# Nanobody substitutions against a Butyricicoccus SEL1-like repeat protein

The starting design is a nanobody that sits against a mostly helical surface of a SEL1-like repeat protein from Butyricicoccus.

Target sequence: MKHINPGEQFRIPMDAVEDDVEKSGNKRLKTIWEKIQQEQDVDAMEYMSLAYIYGNSGLPASLEKGIGFLHLAAQGGCTTAQHYMADCYAYGIGVPQNIGLACRYYRLSTQDSDDELRETARRQLERLQTY

Starting nanobody: EVKLVESGGGLVQPGGSLRLSCAASGSLRRFKTLGWYRQTPGKQRDLVADIIGIFILNYGDSVKGRFTISRDNTKNTVYLQMNSLKPEDTAVYYCYGETYSDNDYWGQGTQVTVSS

Here is the predicted structure of the unmutated complex.
């Protein structure tokens, strides 16, 4: 499935990430990083995104790297990451605000089988439509 | 129908560290706010830290710089890393969540005691 591609602004500096992971000394983070590289594991990408956003697991906080992994996970079909990318576009977090892209990502995220996730996405779509 | 269960509390010496965990019985994405409160006997619950969405983090003044809140959606778990603990951090710590439907959920609490 081809996802929305907003261009090269979401490049992940792979060498810098490798260095961050090594300096962390965190075994779980190393395993997560290996899953991303070897398996393109979208859940591992989502984990890495939040780890960078919060600066946990021994990582230096970085919104840019966090959103880069979030976008990568969303492109890979992770519905959680698609929902969060929609939030980024809805509120201009790390990207210019774009209501059209926010709505498209919220709709993609409703393909999740979890009723709670679908309801949350639907409520956000309704709120955005009142602008 | 959502349950929040805290763990990781205990006895620790001043200057030490603890990591609290709050496991949710369902997806964390349903919550617009997730956080930690603490309470000493005879006092109201005080905000320790919360996350609004995934991007907005708030901390109580007395813990800023020492405590870090985070979340791991793959484990449906919220964390509180507590460093440089002081005796005044002694309290029962409660996990808190507020859904997008404005329903509040509280854990049962975990005791943290900072004492030599």
């Amino acid at each position: 499935m081809k996802h929305i591609n907003p261009g090269e602004q979401f490049r992940i500096p792979m060498d810098a990430v490798e260095d961050d992971v090594e300096k962390s000394g965190n075994k779980r983070l190393k395993t997560i990083w290996e899953k991303i590289q070897q398996e393109q594991d979208v859940d591992a990408m989502e984990y890495m995104s939040l780890a960078y956003i919060y600066g946990n697991s021994g990582l230096p906080a970085s919104l840019e790297k966090g959103i880069g992994f979030l976008h990568l996970a969303a492109q890979g079909g992770c519905t959680t990451a698609q929902h969060y990318m929609a939030d980024c576009y809805a509120y201009g977090i790390g990207v210019p605000q774009n209501i059209g892209l926010a709505c498209r990502y919220y709709r993609l995220s409703t393909q999740d089988s979890d009723d709670e996730l679908r309801e949350t996405a639907r409520r956000q779509l309704e709120r955005l439509q009142t602008y | 129908e959502v349950k929040l269960v805290e763990s990781g509390g205990g006895l620790v010496q001043p200057g030490g560290s603890l990591r609290l965990s709050c496991a949710a019985s369902g997806s964390l994405r349903r919550f617009k706010t997730l956080g930690w409160y603490r309470q000493t006997p005879g006092k109201q619950r005080d905000l320790v830290a919360d996350i609004i969405g995934i991007f907005i983090l708030n901390y109580g003044d007395s813990v800023k710089g020492r405590f870090t809140i985070s979340r791991d959606n793959t484990k449906n778990t919220v964390y509180l890393q507590m460093n440089s603990l002081k005796p005044e951090d002694t309290a029962v710590y409660y996990c808190y969540g507020e859904t997008y439907s404005d329903n509040d959920y509280w854990g049962q609490g975990t005791q943290v005691t900072v004492s030599s």

Numbering is sequential along each chain, without an antibody scheme. The binder's CDR2 lies across a hydrophobic patch and around the target's Tyr54. CDR1 reaches target Thr80, Glu116 and Leu117, CDR3 meets target Thr120 and Arg123, and the framework adds contacts at target Arg28, Glu46 and Tyr84.

Every structure and binding outcome here comes from prediction, not measurement. Each trial makes substitutions in the best design so far and is compared with it.

## 1. Ile54Val

Ile54, in the binder's CDR2, touches target Leu50 and Tyr84 and forms a backbone hydrogen bond with target Tyr54. With valine, the modelled interface improves, and the substitution is kept. The hydrogen bond and Tyr84 contact survive, while binder Asn73 takes over at Leu50. The shorter side chain may let the loop settle closer.

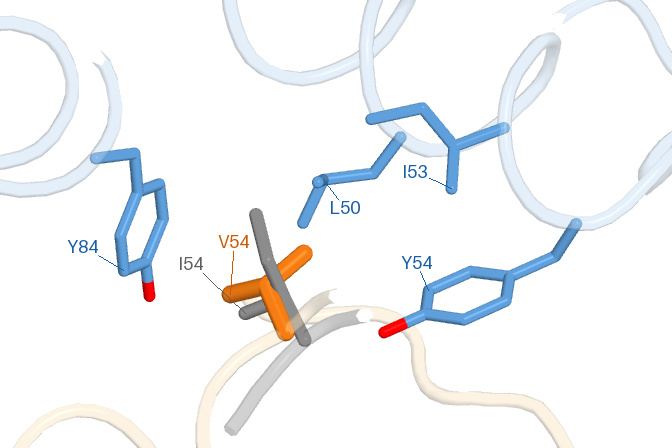
Ile54Val beside target Leu50, Tyr54 and Tyr84, with the old side chain in gray, the new one in orange and target residues in blue. The close-ups each come from a single predicted structure, whose polar contacts are dashed; some don't hold up in repeat predictions, and the text doesn't count them.

## 2. Gly53Leu

The binder's Gly53, also in CDR2, has no lasting contact with the target. Leucine is predicted to boost binding and is carried forward. It reaches target Tyr91 and Ile93, probably covering hydrophobic surface that glycine leaves bare. Hydrogen bonds shift elsewhere too: binder Tyr100 gains one to target Asp87, while those to target Asn56 disappear.

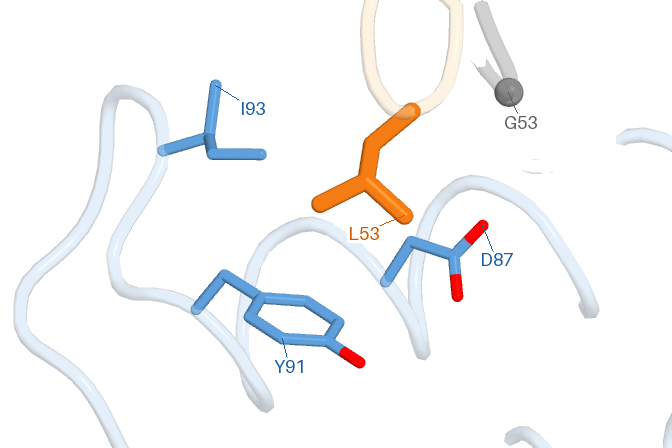
Gly53Leu with target Asp87, Tyr91 and Ile93.

## 3. Phe55Leu + Tyr100Arg

The binder's Phe55 sits among target Ile53, Leu63, Leu70, Tyr84, Cys88 and Ile93. In CDR3, Tyr100 touches target Thr120 and hydrogen-bonds to Asp87. The pair is predicted to be beneficial, and both stay. Leu55 trades target Leu70 and Tyr84 for Ile67, while Arg100 forms a salt bridge with target Asp87 and a hydrogen bond to His83. Better fit, charge pairing or both could be responsible.

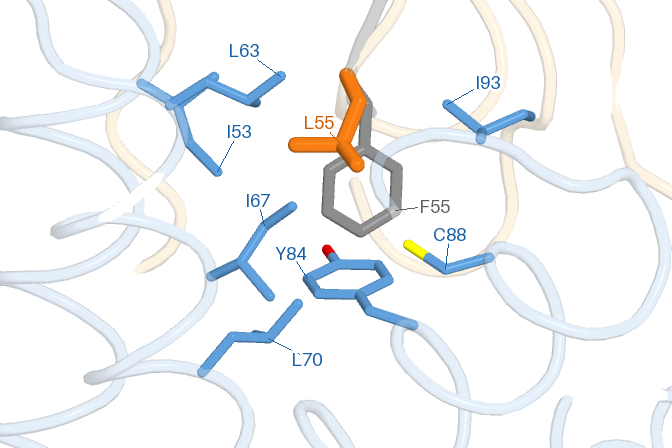
Phe55Leu among target Ile53, Leu63, Ile67, Leu70, Tyr84, Cys88 and Ile93.

## 4. Arg30Gly + Leu53Val

In CDR1, the binder's Arg30 forms salt bridges with target Asp114 and Glu116, while its Leu53 rests against target Asp87, Tyr91 and Ile93. Together, the substitutions are expected to hurt badly, and no reliable binding arrangement emerges. Glycine removes a charge and may loosen the loop, and valine may fall short of the hydrophobic surface. Neither can be singled out.

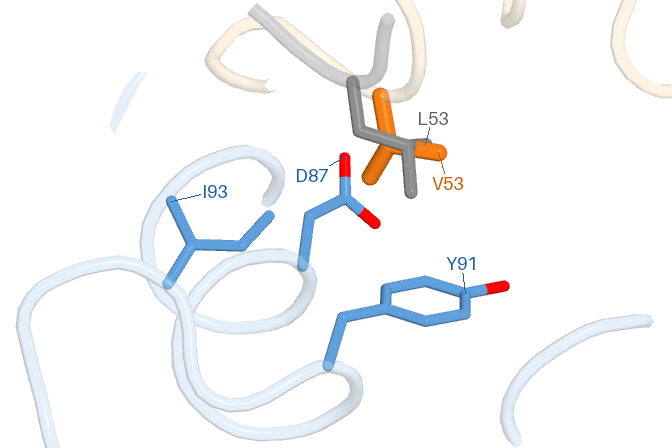
Leu53Val near target Asp87, Tyr91 and Ile93.

## 5. Leu53Trp + Arg100Pro

The binder's Leu53 lies against target Asp87, Tyr91 and Ile93, and its Arg100 engages target His83, Asp87 and Thr120. The modelled interface deteriorates sharply, leaving the nanobody's placement uncertain. Tryptophan may be too bulky, while proline cannot form the salt bridge and could distort CDR3.

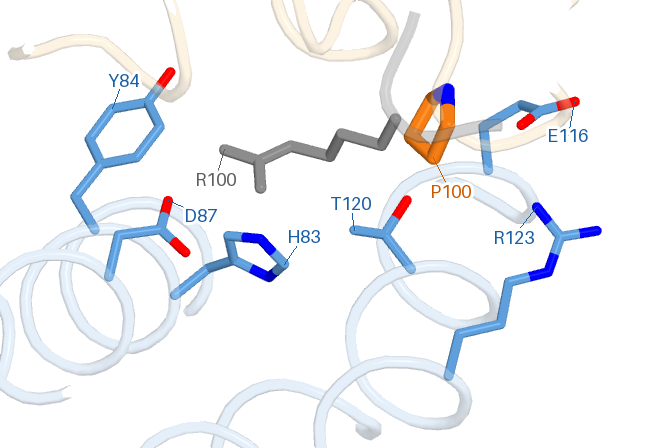
Arg100Pro with target His83, Asp87, Thr120 and Arg123.

## 6. Ser101Tyr

Ser101, in the binder's CDR3, hydrogen-bonds to target Arg123. Tyrosine is predicted to diminish binding and is not kept. It lies against Arg123 without that bond, and in this setting the ring contact apparently does not make up the loss.

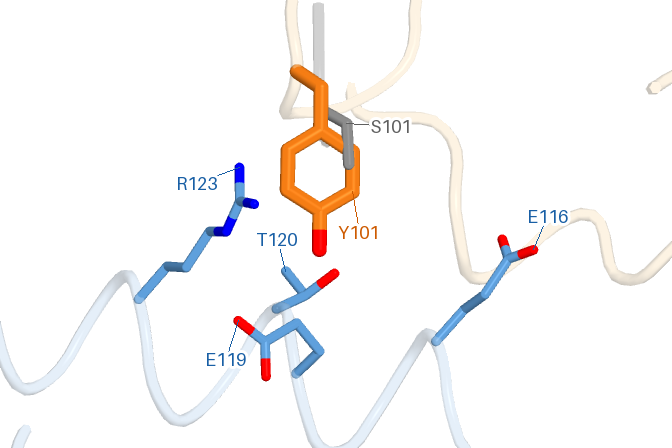
Ser101Tyr beside target Glu116, Glu119, Thr120 and Arg123.

## 7. Arg30Ala

The binder's Arg30 pairs with the acidic target residues Asp114 and Glu116. Alanine is expected to hurt, so arginine stays. Ala30 still touches Glu116, and new backbone hydrogen bonds appear elsewhere, but they seem insufficient to replace the salt bridges.

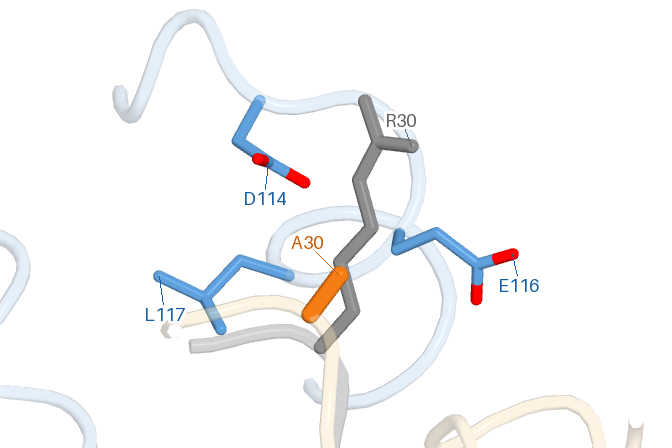
Arg30Ala near target Asp114, Glu116 and Leu117.

## 8. Leu55Tyr

The binder's Leu55 nestles among target Ile53, Leu63, Ile67, Cys88 and Ile93. Tyrosine is predicted to be strongly deleterious. It loses Ile67 and Cys88, suggesting a poorer fit in the pocket. Because the earlier phenylalanine was accommodated, the polar hydroxyl may matter more than the ring.

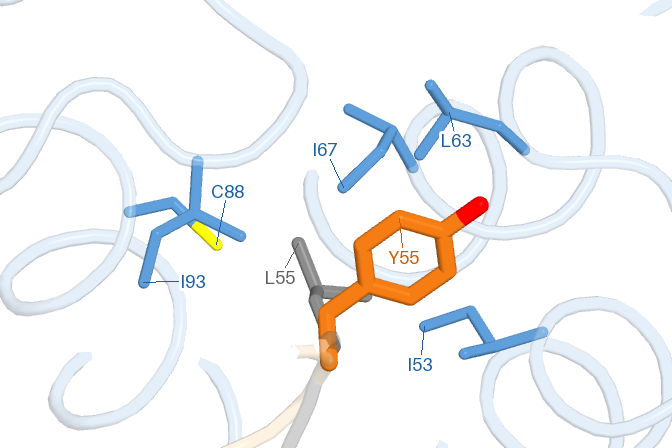
Leu55Tyr among target Ile53, Leu63, Ile67, Cys88 and Ile93.

## 9. Leu57Gly

Leu57, in the binder's CDR2, leans on target Tyr54. With glycine, the modelled interface deteriorates greatly. Position 57 loses contact, and although binder Ile56 now touches Tyr54, binder Leu53 and Leu55 each give up part of their hydrophobic contact. Leu57 therefore appears to support the whole loop.

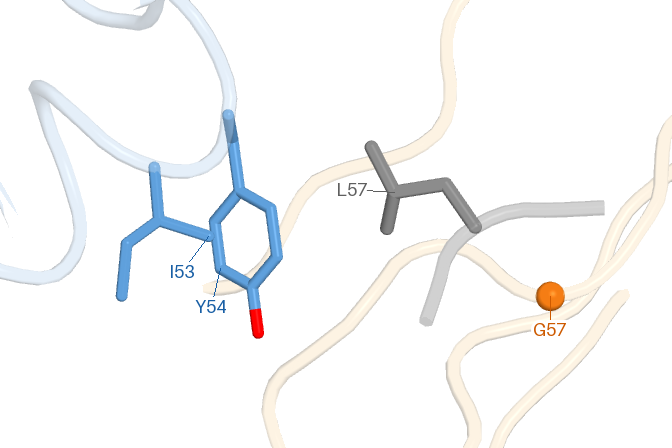
Leu57Gly beside target Ile53 and Tyr54.

## 10. Leu57Asp

This trial puts a charge where the binder's Leu57 meets the ring of target Tyr54. Predicted binding falls steeply, and the model finds no convincing complex. Aspartate is short and costly to remove from water, so it is probably a poor partner for an aromatic surface.

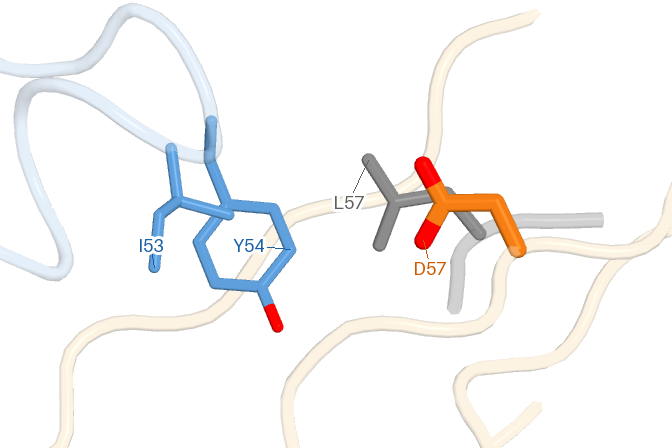
Leu57Asp beside target Ile53 and Tyr54.

## 11. Arg30Ala + Ser101Tyr + Asn103Arg

The binder's Arg30 pairs with target Asp114 and Glu116, its Ser101 bonds to target Arg123, and its Asn103, in CDR3, has no persistent contact. The combination is predicted to be deleterious and is dropped. Tyr101 touches target Glu119 and Arg123 and hydrogen-bonds to the Thr120 backbone. Ala30 only touches target Glu116 and Arg103 stays unengaged, so the lost salt bridges seem to go uncompensated.

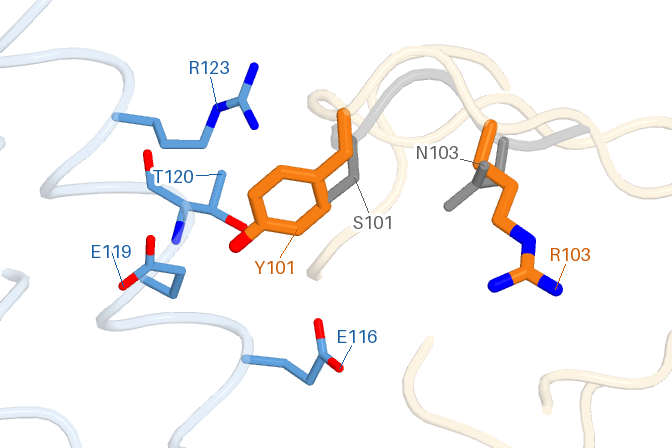
Ser101Tyr and Asn103Arg with target Glu116, Glu119, Thr120 and Arg123.

## 12. Arg29Val

In CDR1, the binder's Arg29 touches target Leu117, hydrogen-bonds to Thr80 and forms a salt bridge with Asp112. Valine is expected to hurt and is set aside. It contacts target His83, Tyr84 and Leu117, but likely lacks the reach and polar tip that let arginine serve both kinds of partner.

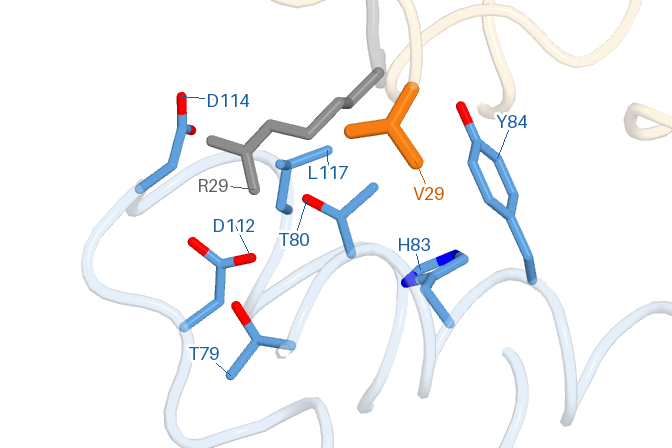
Arg29Val with target Thr80, His83, Tyr84, Asp112 and Leu117.

## 13. Val54Lys + Leu57Thr

The binder's Val54 touches target Tyr84 and bonds through its backbone to target Tyr54, which binder Leu57 also contacts. A large loss of binding is predicted, with no dependable placement of the nanobody. Lysine may bury a charge, and threonine offers less hydrophobic surface. Their separate effects are unknown.

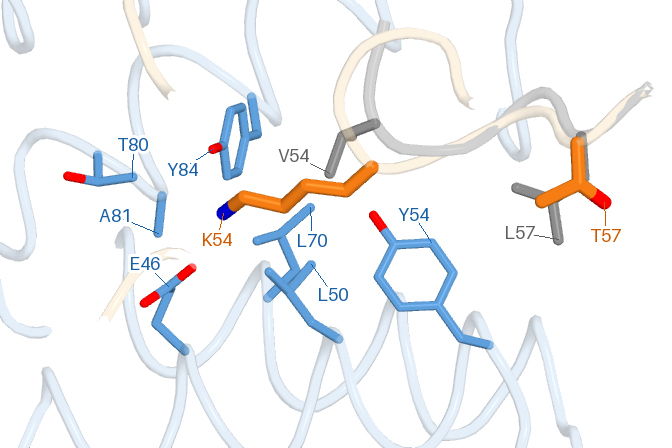
Val54Lys and Leu57Thr, laid onto the earlier design's pose, near target Leu50, Tyr54 and Tyr84.

## 14. Arg30Ala + Thr99Leu + Ser101Tyr

The binder's Arg30 pairs with target Asp114 and Glu116, Thr99 in its CDR3 only grazes Glu116, and its Ser101 bonds to target Arg123. The modelled interface improves, and all three substitutions are carried forward.

Leu99 rests against target Glu116, and Ala30 touches target Glu116 and Leu117. Tyr101 lies along target Thr120 and Arg123 and hydrogen-bonds to Gln124. Binder Ser27 now bonds to target Asp114, while Arg29 loses its salt bridge. Arg30Ala and Ser101Tyr were each unfavorable alone, and together alongside Asn103Arg. Leu99 may therefore enable a new fit between the loops, though it is never tested alone.

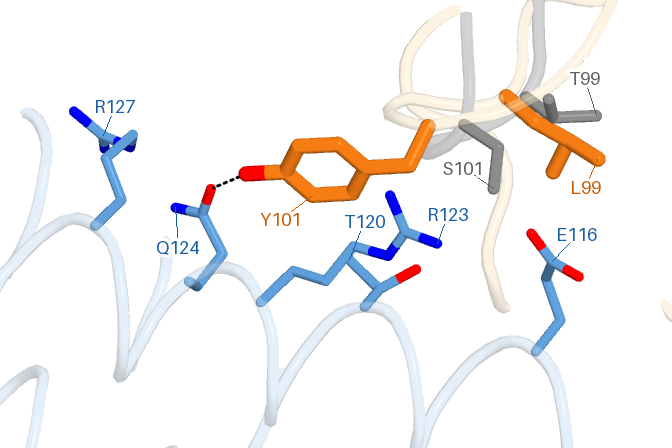
Ser101Tyr and Thr99Leu with target Glu116, Thr120, Arg123 and Gln124.

## 15. Arg29Asn

The binder's Arg29 now lies against target Thr80 and Leu117, with a backbone hydrogen bond to Tyr84. Asparagine is predicted to diminish binding greatly. It bonds to Tyr84 and touches Leu117 but loses Thr80, and neighboring Ser27 and Ala30 lose contacts too. Arginine's long side chain may help hold CDR1 in place.

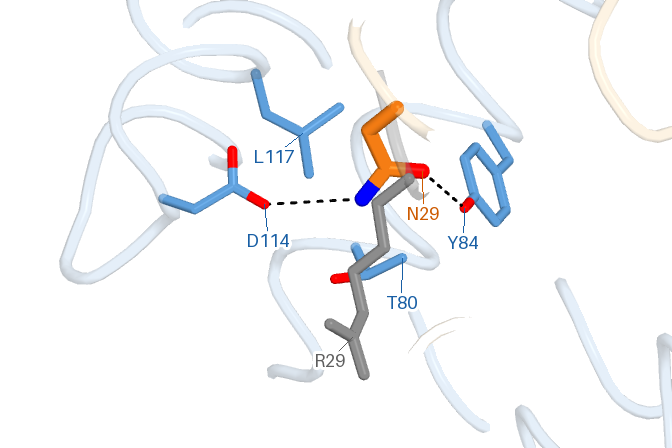
Arg29Asn with target Thr80, Tyr84, Asp114 and Leu117.

## 16. Arg29Glu

Here the charge is reversed at the binder's Arg29, beside target Thr80, Tyr84 and Leu117. The change is expected to hurt severely, and the bound arrangement becomes uncertain. Repulsion from nearby target Asp114 is a plausible cause, along with the shorter reach.

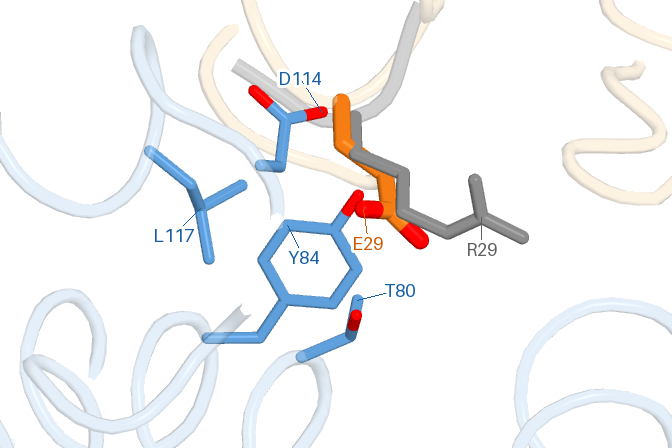
Arg29Glu, laid onto the earlier design's pose, near target Thr80, Tyr84, Asp114 and Leu117.

## 17. Leu53Arg + Arg100Leu

The binder's Leu53 touches target Asp87, Tyr91 and Ile93, while its Arg100 pairs with Asp87 and lies along target Thr120 and Gln124. The swap is predicted to be highly deleterious and yields no trustworthy complex. An arginine at 53 apparently cannot make up for removing both the hydrophobic contact and the existing salt bridge.

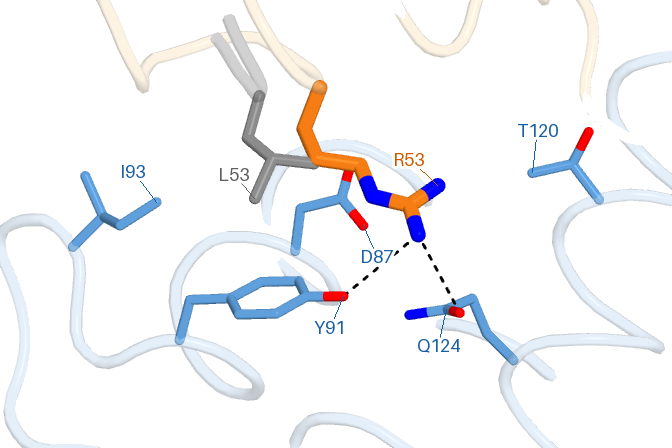
Leu53Arg near target Asp87, Tyr91 and Ile93.

## 18. Arg29Ile + Ile51Gly + Leu57Trp

The binder's Arg29 contacts target Thr80, Tyr84 and Leu117, and its CDR2 residues Ile51 and Leu57 both touch target Tyr54. The modelled interface deteriorates drastically, without a credible binding position. Isoleucine shortens the reach of CDR1, glycine removes a side chain from around Tyr54, and tryptophan may crowd it. Any of these could contribute.

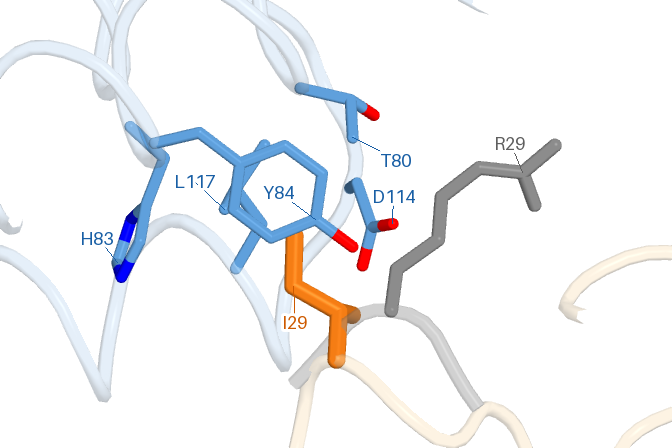
Arg29Ile with target Thr80, Tyr84, Asp114 and Leu117.

## The resulting design

The best design overall comes from trial 14 and carries Arg30Ala + Gly53Leu + Ile54Val + Phe55Leu + Thr99Leu + Tyr100Arg + Ser101Tyr. It is predicted to bind far better than the start, and its interface is modelled with confidence.

Final nanobody: EVKLVESGGGLVQPGGSLRLSCAASGSLRAFKTLGWYRQTPGKQRDLVADIILVLILNYGDSVKGRFTISRDNTKNTVYLQMNSLKPEDTAVYYCYGELRYDNDYWGQGTQVTVSS

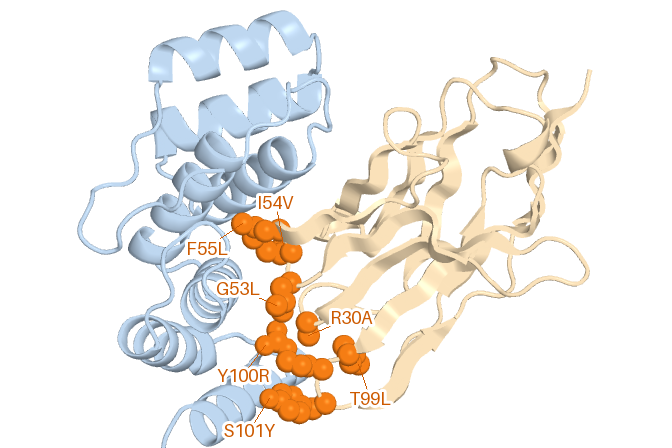
The final complex, with the target in pale blue, the binder in pale orange and side chains that differ from the start as orange spheres.

## What the target wants from a binder

The predictions favor a CDR2 with moderately sized aliphatic side chains. Binder Leu53 covers target Tyr91 and Ile93, Val54 sits against target Tyr84, and Leu55 fills the pocket of target Ile53, Leu63, Ile67, Cys88 and Ile93. Binder Ile51 and Leu57 meet target Tyr54. Tyrosine at 55 and glycine or aspartate at 57 are strongly disfavored.

In CDR1, the predictions favor the long, positive Arg29 over valine, asparagine or glutamate. In CDR3, they favor designs pairing Arg100 with target Asp87, although that residue is never changed alone. Binder Ala30 and Tyr101 are favored only together with Leu99, as a set along the target surface from Glu116 to Gln124. The unvaried framework supplies further contacts, including Arg71 to target Tyr84 and Asp72 to target Arg28.

Overall, the predictions argue against putting charge into the hydrophobic CDR2 contacts, shortening the side chains at binder positions 29 and 57, or giving up a salt bridge without a compensating gain in fit.